# Substitutions in a minibinder against the abasic site processing protein

A lone tryptophan, set in a strand among hydrophobic and polar neighbours, marks this site on the abasic site processing protein from the PVC group. Loops carrying prolines and charged residues supply much of the remaining surface. The binder is a helical miniprotein of 69 residues. All structures and outcomes here are computed predictions about the interface, not measurements.

Target sequence: MCGRYVTPDKEAVLLRWPKIRCDVQTTWQPGTNVAPTRTVPILIQAPDGGLAVQAARWGFIPPWWSKPKPPGLTFNARVEEAATKPMWCDGFRGQRCLLPARGWYEWNNAERILDPAGRDTGQPYFIYQPAEPIMVIAGLWSVRADTGQPSYTSAMLTRAAVPDIAFIHPRMPVVLPMESIAEWLDPATPATRVNEILAMPGAGFAAHPVSPRVNQVRNEGADLMQKVQTPPASLFGPDD

Starting design: DDDDEGRQWQIEILGYYAYRRLARRFGIDEEEVRRRFQAFAGQAMDRMPSLRQLVRLIERFEAELRRGR

Predicted structure:
């Protein structure tokens, strides 16, 4: 399940969409190793039909949620359930967003390595679209009043991985083609058309192995996205 | 100024989505939701609210709609 990704900074978003509306006070800390509960950028439809960018918690809290603790594990919504599940269905109908991303990480559990702490882990991969330096992930958002908490919250939609990257992990974020984003964001788009958009497979993905330094959420830096060689463990005789 | 313009923009966004959400939830025409919110809000919107104040006002209005079913 996608639990780590790379966010663009505000300047990159404004360069990519020069007409996007962005409140001066809308800010987030861009990251190369962003985990759930972080504040991230989301794109929504503005009232004039254009794009707006907001800062939102990655971790969805529906407006009917009454408990003091946030719901657990609400940073991803399975596309197969989003239209009907009570957690997601209101956002799916009328509060859709995009999460702009430079790419995301997944761990190949069939390919075992040691992390920097010496723990057994699957090989992490960085996955991205070479043709889209900022890709867009379909998502849902909500807003609530809360003291000391962000007003906006969000979740990514996930789907079955496309064949090109399925060897890494069986699920992936729903990455949309740029030509569909206006219809996806428009609250008036009929449910049948929304489902047609979601059925379109993403394309043009590339992936490469990266350092298991990414496993520690505190680690940051462009080097986390760099391709690494994965030397065979047998080359280093632990006995030597 | 930039702070007031930015907050006004956010108010417009939140209102845009709130009217649609409430209309759908309660089966009420979106234009009627807008009219009833404006009446409910009264003088609360005469001065530009903070975003937190607006979200709470929408929540109180939603509670009124629930009671008035």
């Amino acid at each position: 399940m996608c639990g780590r990704y790379v966010t663009p900074d505000k300047e990159a978003v404004l360069l990519r969409w020069p007409k996007i509306r962005c409140d001066v006070q809308t800010t987030w800390q861009p990251g190369t190793n962003v985990a759930p509960t972080r504040t991230v950028p989301i794109l929504i439809q503005a009232p004039d039909g254009g794009l707006a960018v907001q800062a939102a918690r990655w971790g969805f809290i529906p407006p009917w949620w009454s408990k003091p603790k946030p719901p657990g594990l609400t940073f991803n919504a399975r596309v197969e359930e989003a239209a009907t599940k009570p957690m997601w269905c209101d956002g799916f109908r009328g509060q859709r967003c995009l999460l702009p991303a430079r790419g995301w990480y997944e761990w190949n559990n069939a390919e075992r390595i040691l992390d920097p702490a010496g723990r057994d882990t699957g090989q992490p991969y960085f996955i991205y679209q070479p043709a889209e330096p900022i890709m867009v992930i379909a998502g849902l958002w909500s807003v609530r009043a809360d003291t000391g908490q962000p007003s906006y919250t969000s979740a990514m939609l996930t789907r079955a991985a496309v064949p090109d990257i399925a060897f890494i992990h069986p699920r992936m974020p729903v990455v949309l083609p740029m030509e569909s984003i206006a219809e996806w964001l428009d609250p008036a788009t009929p449910a049948t058309r929304v489902n047609e958009i979601l059925a379109m497979p993403g394309a043009g993905f590339a992936a490469h192995p990266v350092s298991p330094r990414v496993n520690q959420v505190r680690n940051e830096g462009a080097d986390l996205m760099q391709k690494v060689q994965t030397p065979p463990a047998s080359l280093f005789g632990p006995d030597d | 100024d930039d702070d007031d313009e930015g907050r006004q923009w956010q108010i417009e966004i939140l209102g845009y989505y709130a009217y649609r959400r409430l209309a759908r939830r309660f089966g009420i025409d979106e234009e009627e939701v807008r009219r009833r919110f404006q009446a409910f809000a009264g003088q609360a919107m005469d001065r530009m609210p903070s975003l937190r104040q607006l979200v709470r006002l929408i929540e109180r209005f939603e509670a009124e709609l629930r009671r008035g079913r």

At the start, binder helix 1 meets the target through W9, Q10, I13, L14, Y16, Y17, R20 and R24, and helix 3 adds V55. Each variant makes substitutions in the baseline, the best binder design so far.

## Variant 1

R to K at position 7 with Y to E at position 17: probably a far worse binder, by prediction. In the baseline, binder Y17 hydrogen-bonds to the backbone of target Q45 and rests against target W141 and P187, while binder R7 has no stable contact. The variant cannot be placed reliably. Trading a ring for a charge beside nonpolar residues is a plausible cause, though neither substitution is isolated.

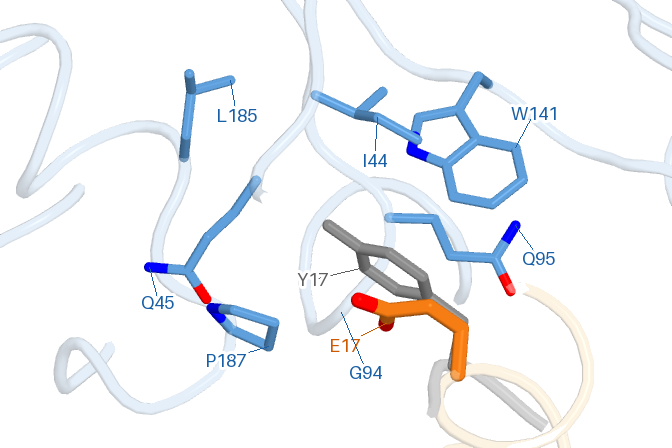
Y to E at position 17, overlaid on the baseline pose, with the old side chain gray, the new one orange, and target residues including Q45, W141 and P187 blue. Each close-up shows one of several predicted models, with close polar atoms joined by dashes; the discussion ignores those that don't recur across predictions.

## Variant 2

When Y to A at position 17, R to E at position 24 and E to V at position 59 enter the baseline, predicted binding declines sharply. No dependable pose emerges. Alanine lacks the tyrosine's ring and hydroxyl, and binder R24, which lay against target R93, is also replaced. Binder E59 only grazed target A145. The three effects cannot be separated.

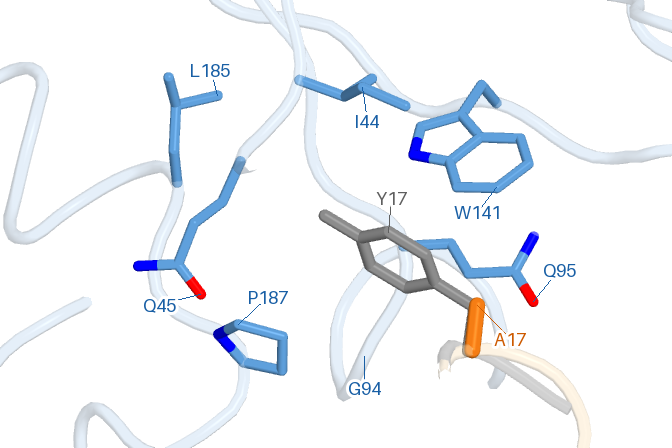
Y to A at position 17, overlaid on the baseline pose beside target Q45, W141 and P187.

## Variant 3

Predicted affinity following Y to V at position 16 turns out far lower. Binder Y16 hydrogen-bonds to target Q45 and lies against target P47 and P187; with valine, the binder's placement is uncertain. Aromatic rings pair well with prolines, and valine probably lacks the reach as well as the hydroxyl.

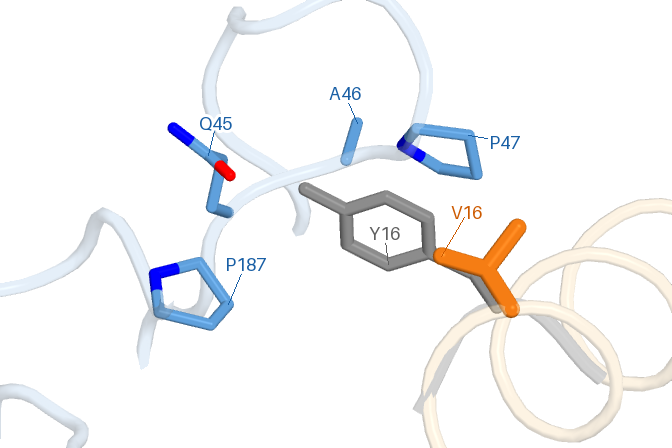
Y to V at position 16, overlaid on the baseline pose beside target Q45, P47 and P187.

## Variant 4

E to R at position 12 with R to K at position 24: a worse binder is expected. Position 12 brushes target P47 with either side chain. Binder R24 packs against target R93, whereas lysine hardly reaches it. Flat arginine head groups can stack despite their like charges, which may explain the loss, though the charge reversal at position 12 could contribute.

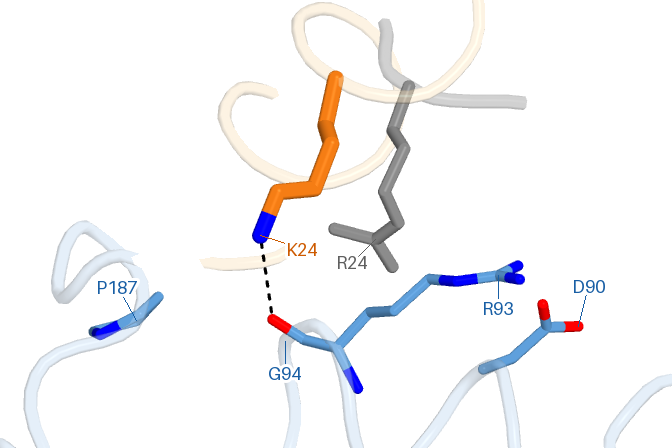
R to K at position 24, with target D90, R93, G94 and P187.

## Variant 5

When Y to F at position 17 and R to K at position 52 are introduced, modelled binding falls steeply. The complex has no trustworthy arrangement. Phenylalanine keeps the ring but lacks the hydroxyl for bonding to the backbone of target Q45. Binder R52 only skimmed the target's A145 to G148 loop, so the hydroxyl is the likelier, though unproven, cause.

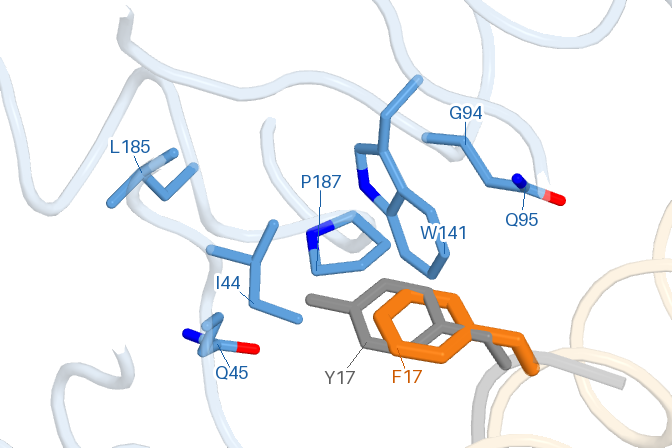
Y to F at position 17, with target Q45, W141 and P187.

## Variant 6

Computed affinity after Q to L at position 10 is much lower. Binder Q10 hydrogen-bonds to Q54 and Y152 on the target's strands, and the variant finds no convincing pose. Leucine is similar in size but its side chain cannot form these bonds, suggesting that this spot needs a polar partner.

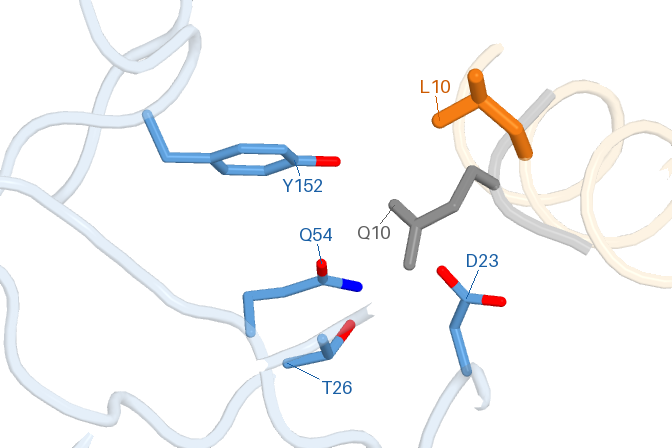
Q to L at position 10, overlaid on the baseline pose beside target Q54 and Y152.

## Variant 7

Q to F at position 10, Y to F at position 16 and R to I at position 56: predicted to be a far worse binder. Placement is again unreliable. The phenylalanines remove the groups that bonded to target Q54, Y152 and Q45, while binder R56 made only glancing contact with target A145. The lost hydrogen bonds probably matter, in unknown shares.

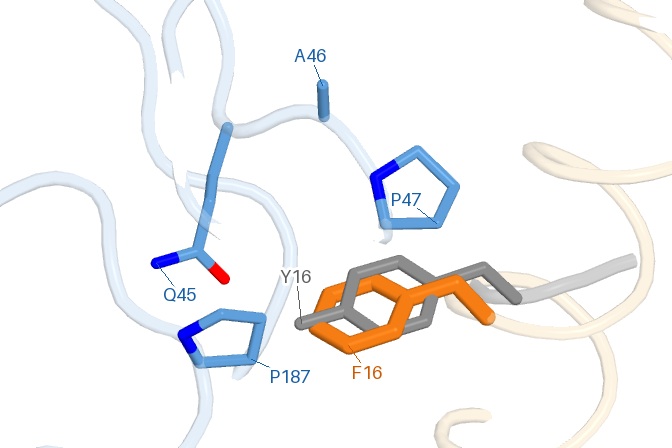
Y to F at position 16, overlaid on the baseline pose beside target Q45, P47 and P187.

## Variant 8

When Y to Q at position 16 enters the baseline, predicted binding weakens greatly. No clear binding mode remains. Glutamine could in principle hydrogen-bond to target Q45, but has no ring to lay against target P47 and P187. Polarity alone appears insufficient here.

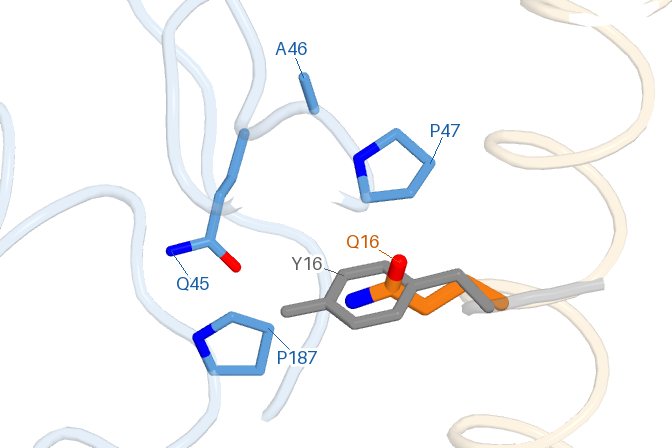
Y to Q at position 16, with target Q45, P47 and P187.

## Variant 9

Predicted affinity following D to A at position 2, R to H at position 20 and A to R at position 39 turns out higher. Binder A2 lightly touches target V24 and Q25, where aspartate had no lasting contact. Binder H20 rests on target P187 as arginine did, and position 39, in helix 2, makes no regular contact either way. These small differences do not explain the gain. All three substitutions join the baseline.

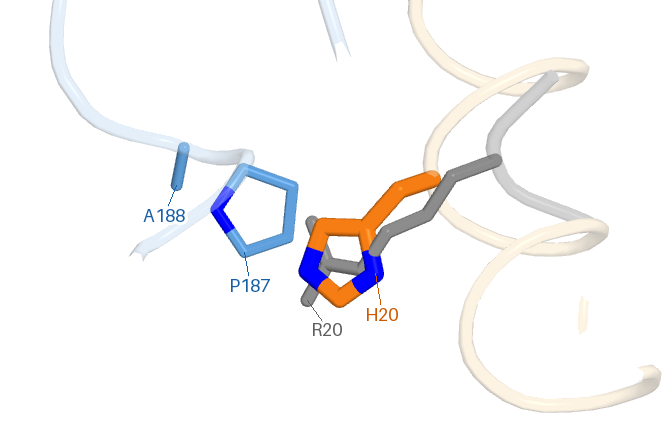
R to H at position 20, with target P187 and A188.

## Variant 10

A to I at position 2: expected to bind far more weakly. Isoleucine still grazes target Q25 but no longer V24. Elsewhere, binder Q10 loses its packing against target P150, and binder R52 its hydrogen bond to the backbone of target D146. The bulkier side chain may nudge the whole binder, since the local change seems too small to account for the drop.

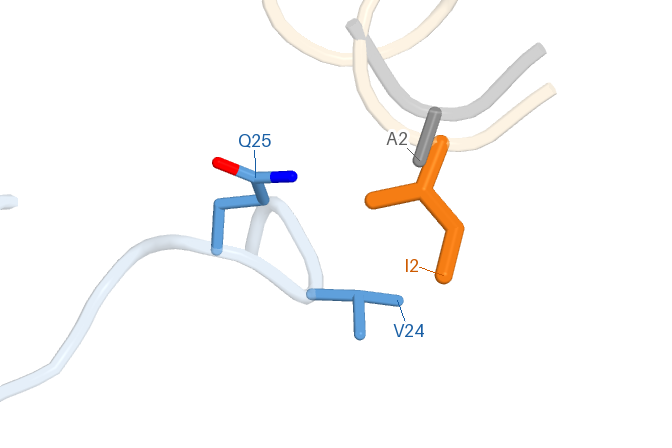
A to I at position 2, with target V24 and Q25.

## Variant 11

When Y to H at position 17 is introduced, modelled binding declines. Histidine keeps the backbone bond to target Q45, adds one to target G94, and still meets target W141 and P187. However, the binder shifts. Its I13 gains contact with target A46, and its L14 with target W141 and Y152. Meanwhile, binder D3 loses a hydrogen bond to target Q25, and binder W9 and Q10 lose packing against target P47 and P150, respectively. The shorter ring may keep its own contacts at the expense of others.

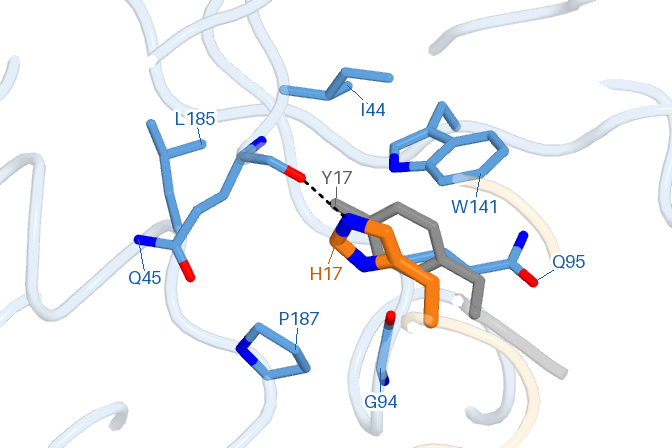
Y to H at position 17, with target Q45, G94, W141 and P187.

## Variant 12

Computed affinity after E to Q at position 5, Y to A at position 17 and L to Y at position 51 is far lower. The binder cannot be positioned with confidence. Its E5 scarcely met target D23, but its L51 sat against target A145 and P150, where tyrosine may be too large. Losing binder Y17 is again a suspect, though not isolated.

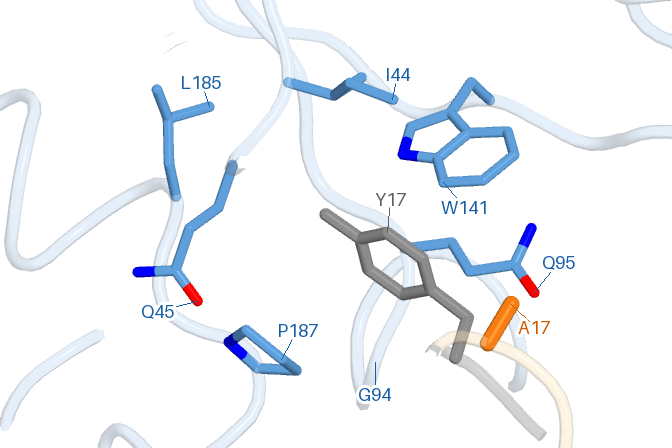
Y to A at position 17, overlaid on the baseline pose beside target Q45, W141 and P187.

## Variant 13

G to S at position 6: probably a better binder, as modelled. Glycine only brushed target D23. Serine hydrogen-bonds to it and packs against target Q25, while binder R52 gains contact with target D146. A small hydroxyl seems well suited to this polar loop, and replacing glycine may also steady helix 1. The substitution is carried forward.

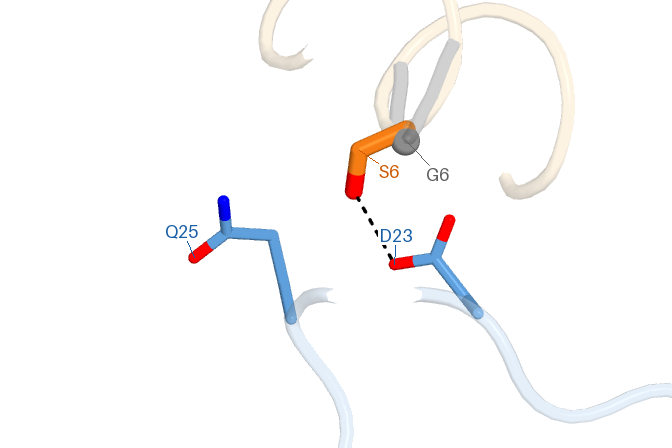
G to S at position 6, with target D23 and Q25.

## Variant 14

When V to Q at position 55 and E to D at position 59 enter the baseline, predicted binding improves. Both lie in helix 3. Where valine packed only against target A145, glutamine spans target R144, A145 and D146 and hydrogen-bonds to the A145 backbone. Position 59, previously without a stable partner, forms a salt bridge with target R144.

These gains apparently outweigh binder D59's closeness to the like-charged target D146, and the packing lost by binder L51 on target G148 and binder R52 on target D146. Both substitutions are kept, and neither can be credited alone.

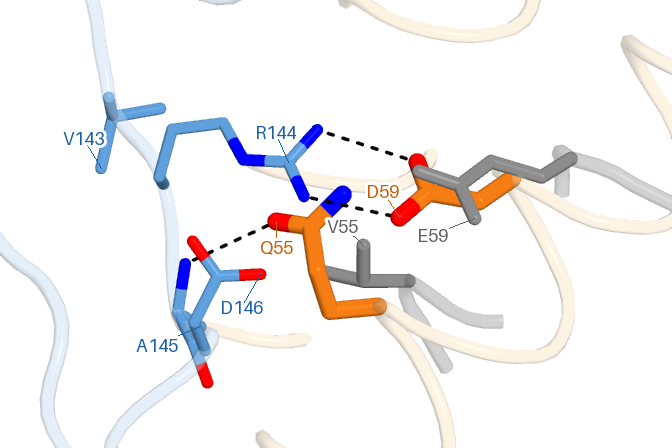
V to Q at position 55 and E to D at position 59, with target R144, A145 and D146.

## Variant 15

Predicted affinity following R to Y at position 52 and Q to N at position 55 turns out lower. Binder R52 bonded to the backbone of target D146 and T147 and lay against target T147 and G148; tyrosine merely rests on target D146. The shorter binder N55 hardly reaches target A145 and D146, and binder D59 loses its salt bridge, along with its closeness to target D146. Together the substitutions seem to loosen helix 3's hold on this loop.

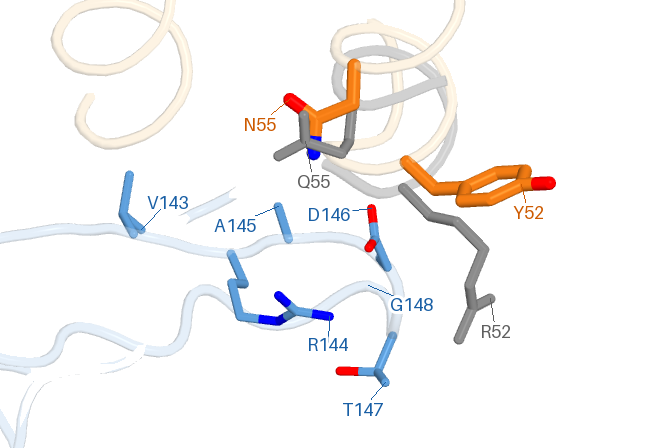
R to Y at position 52 and Q to N at position 55, with target V143 through G148.

## Variant 16

Q to D at position 55: a far worse binder is predicted. Aspartate gains a salt bridge with target R144 and still packs against target A145, but gives up glutamine's backbone hydrogen bond and wider packing. Binder D59 also no longer sits near target D146. Despite these apparently favorable charge changes, glutamine's reach and hydrogen-bond donor seem to matter more.

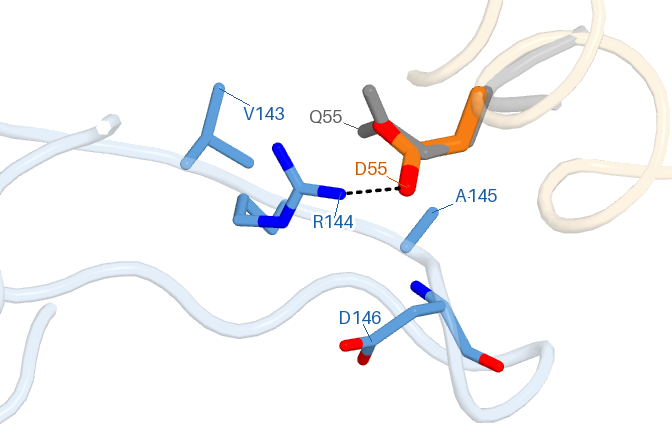
Q to D at position 55, with target R144, A145 and D146.

## The resulting design

The best design is variant 14, predicted to bind far better than the start. It carries A2, S6, H20, R39, Q55 and D59 as new residues, and its interface is modelled with confidence.

Final sequence: DADDESRQWQIEILGYYAYHRLARRFGIDEEEVRRRFQRFAGQAMDRMPSLRQLQRLIDRFEAELRRGR

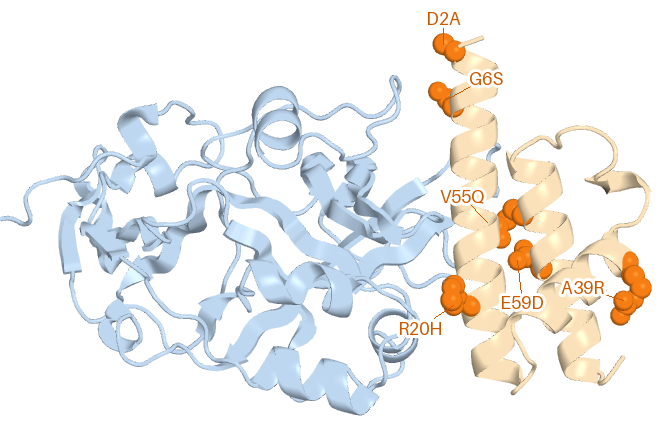
The whole final complex, with the target pale blue, the binder pale orange, and side chains that differ from the start as orange spheres.

## What this target wants

On binder helix 1, the predictions favor tyrosines at positions 16 and 17, whose rings cover target P47, W141 and P187 while both hydrogen-bond to target Q45. They also favor glutamine at position 10 for target Q54 and Y152, serine at position 6 for target D23, and probably arginine at position 24 beside target R93. Binder W9 and L14 add nonpolar packing, though neither is varied.

On helix 3, the predictions favor long hydrogen-bond donors, R52 and Q55, that reach the backbone of the target's A145 to T147 stretch, accompanied by binder D59 opposite target R144.

They argue against replacing either tyrosine, putting a nonpolar residue at position 10, placing a bulky one such as isoleucine at position 2, or shortening the glutamine at position 55, even in exchange for a salt bridge.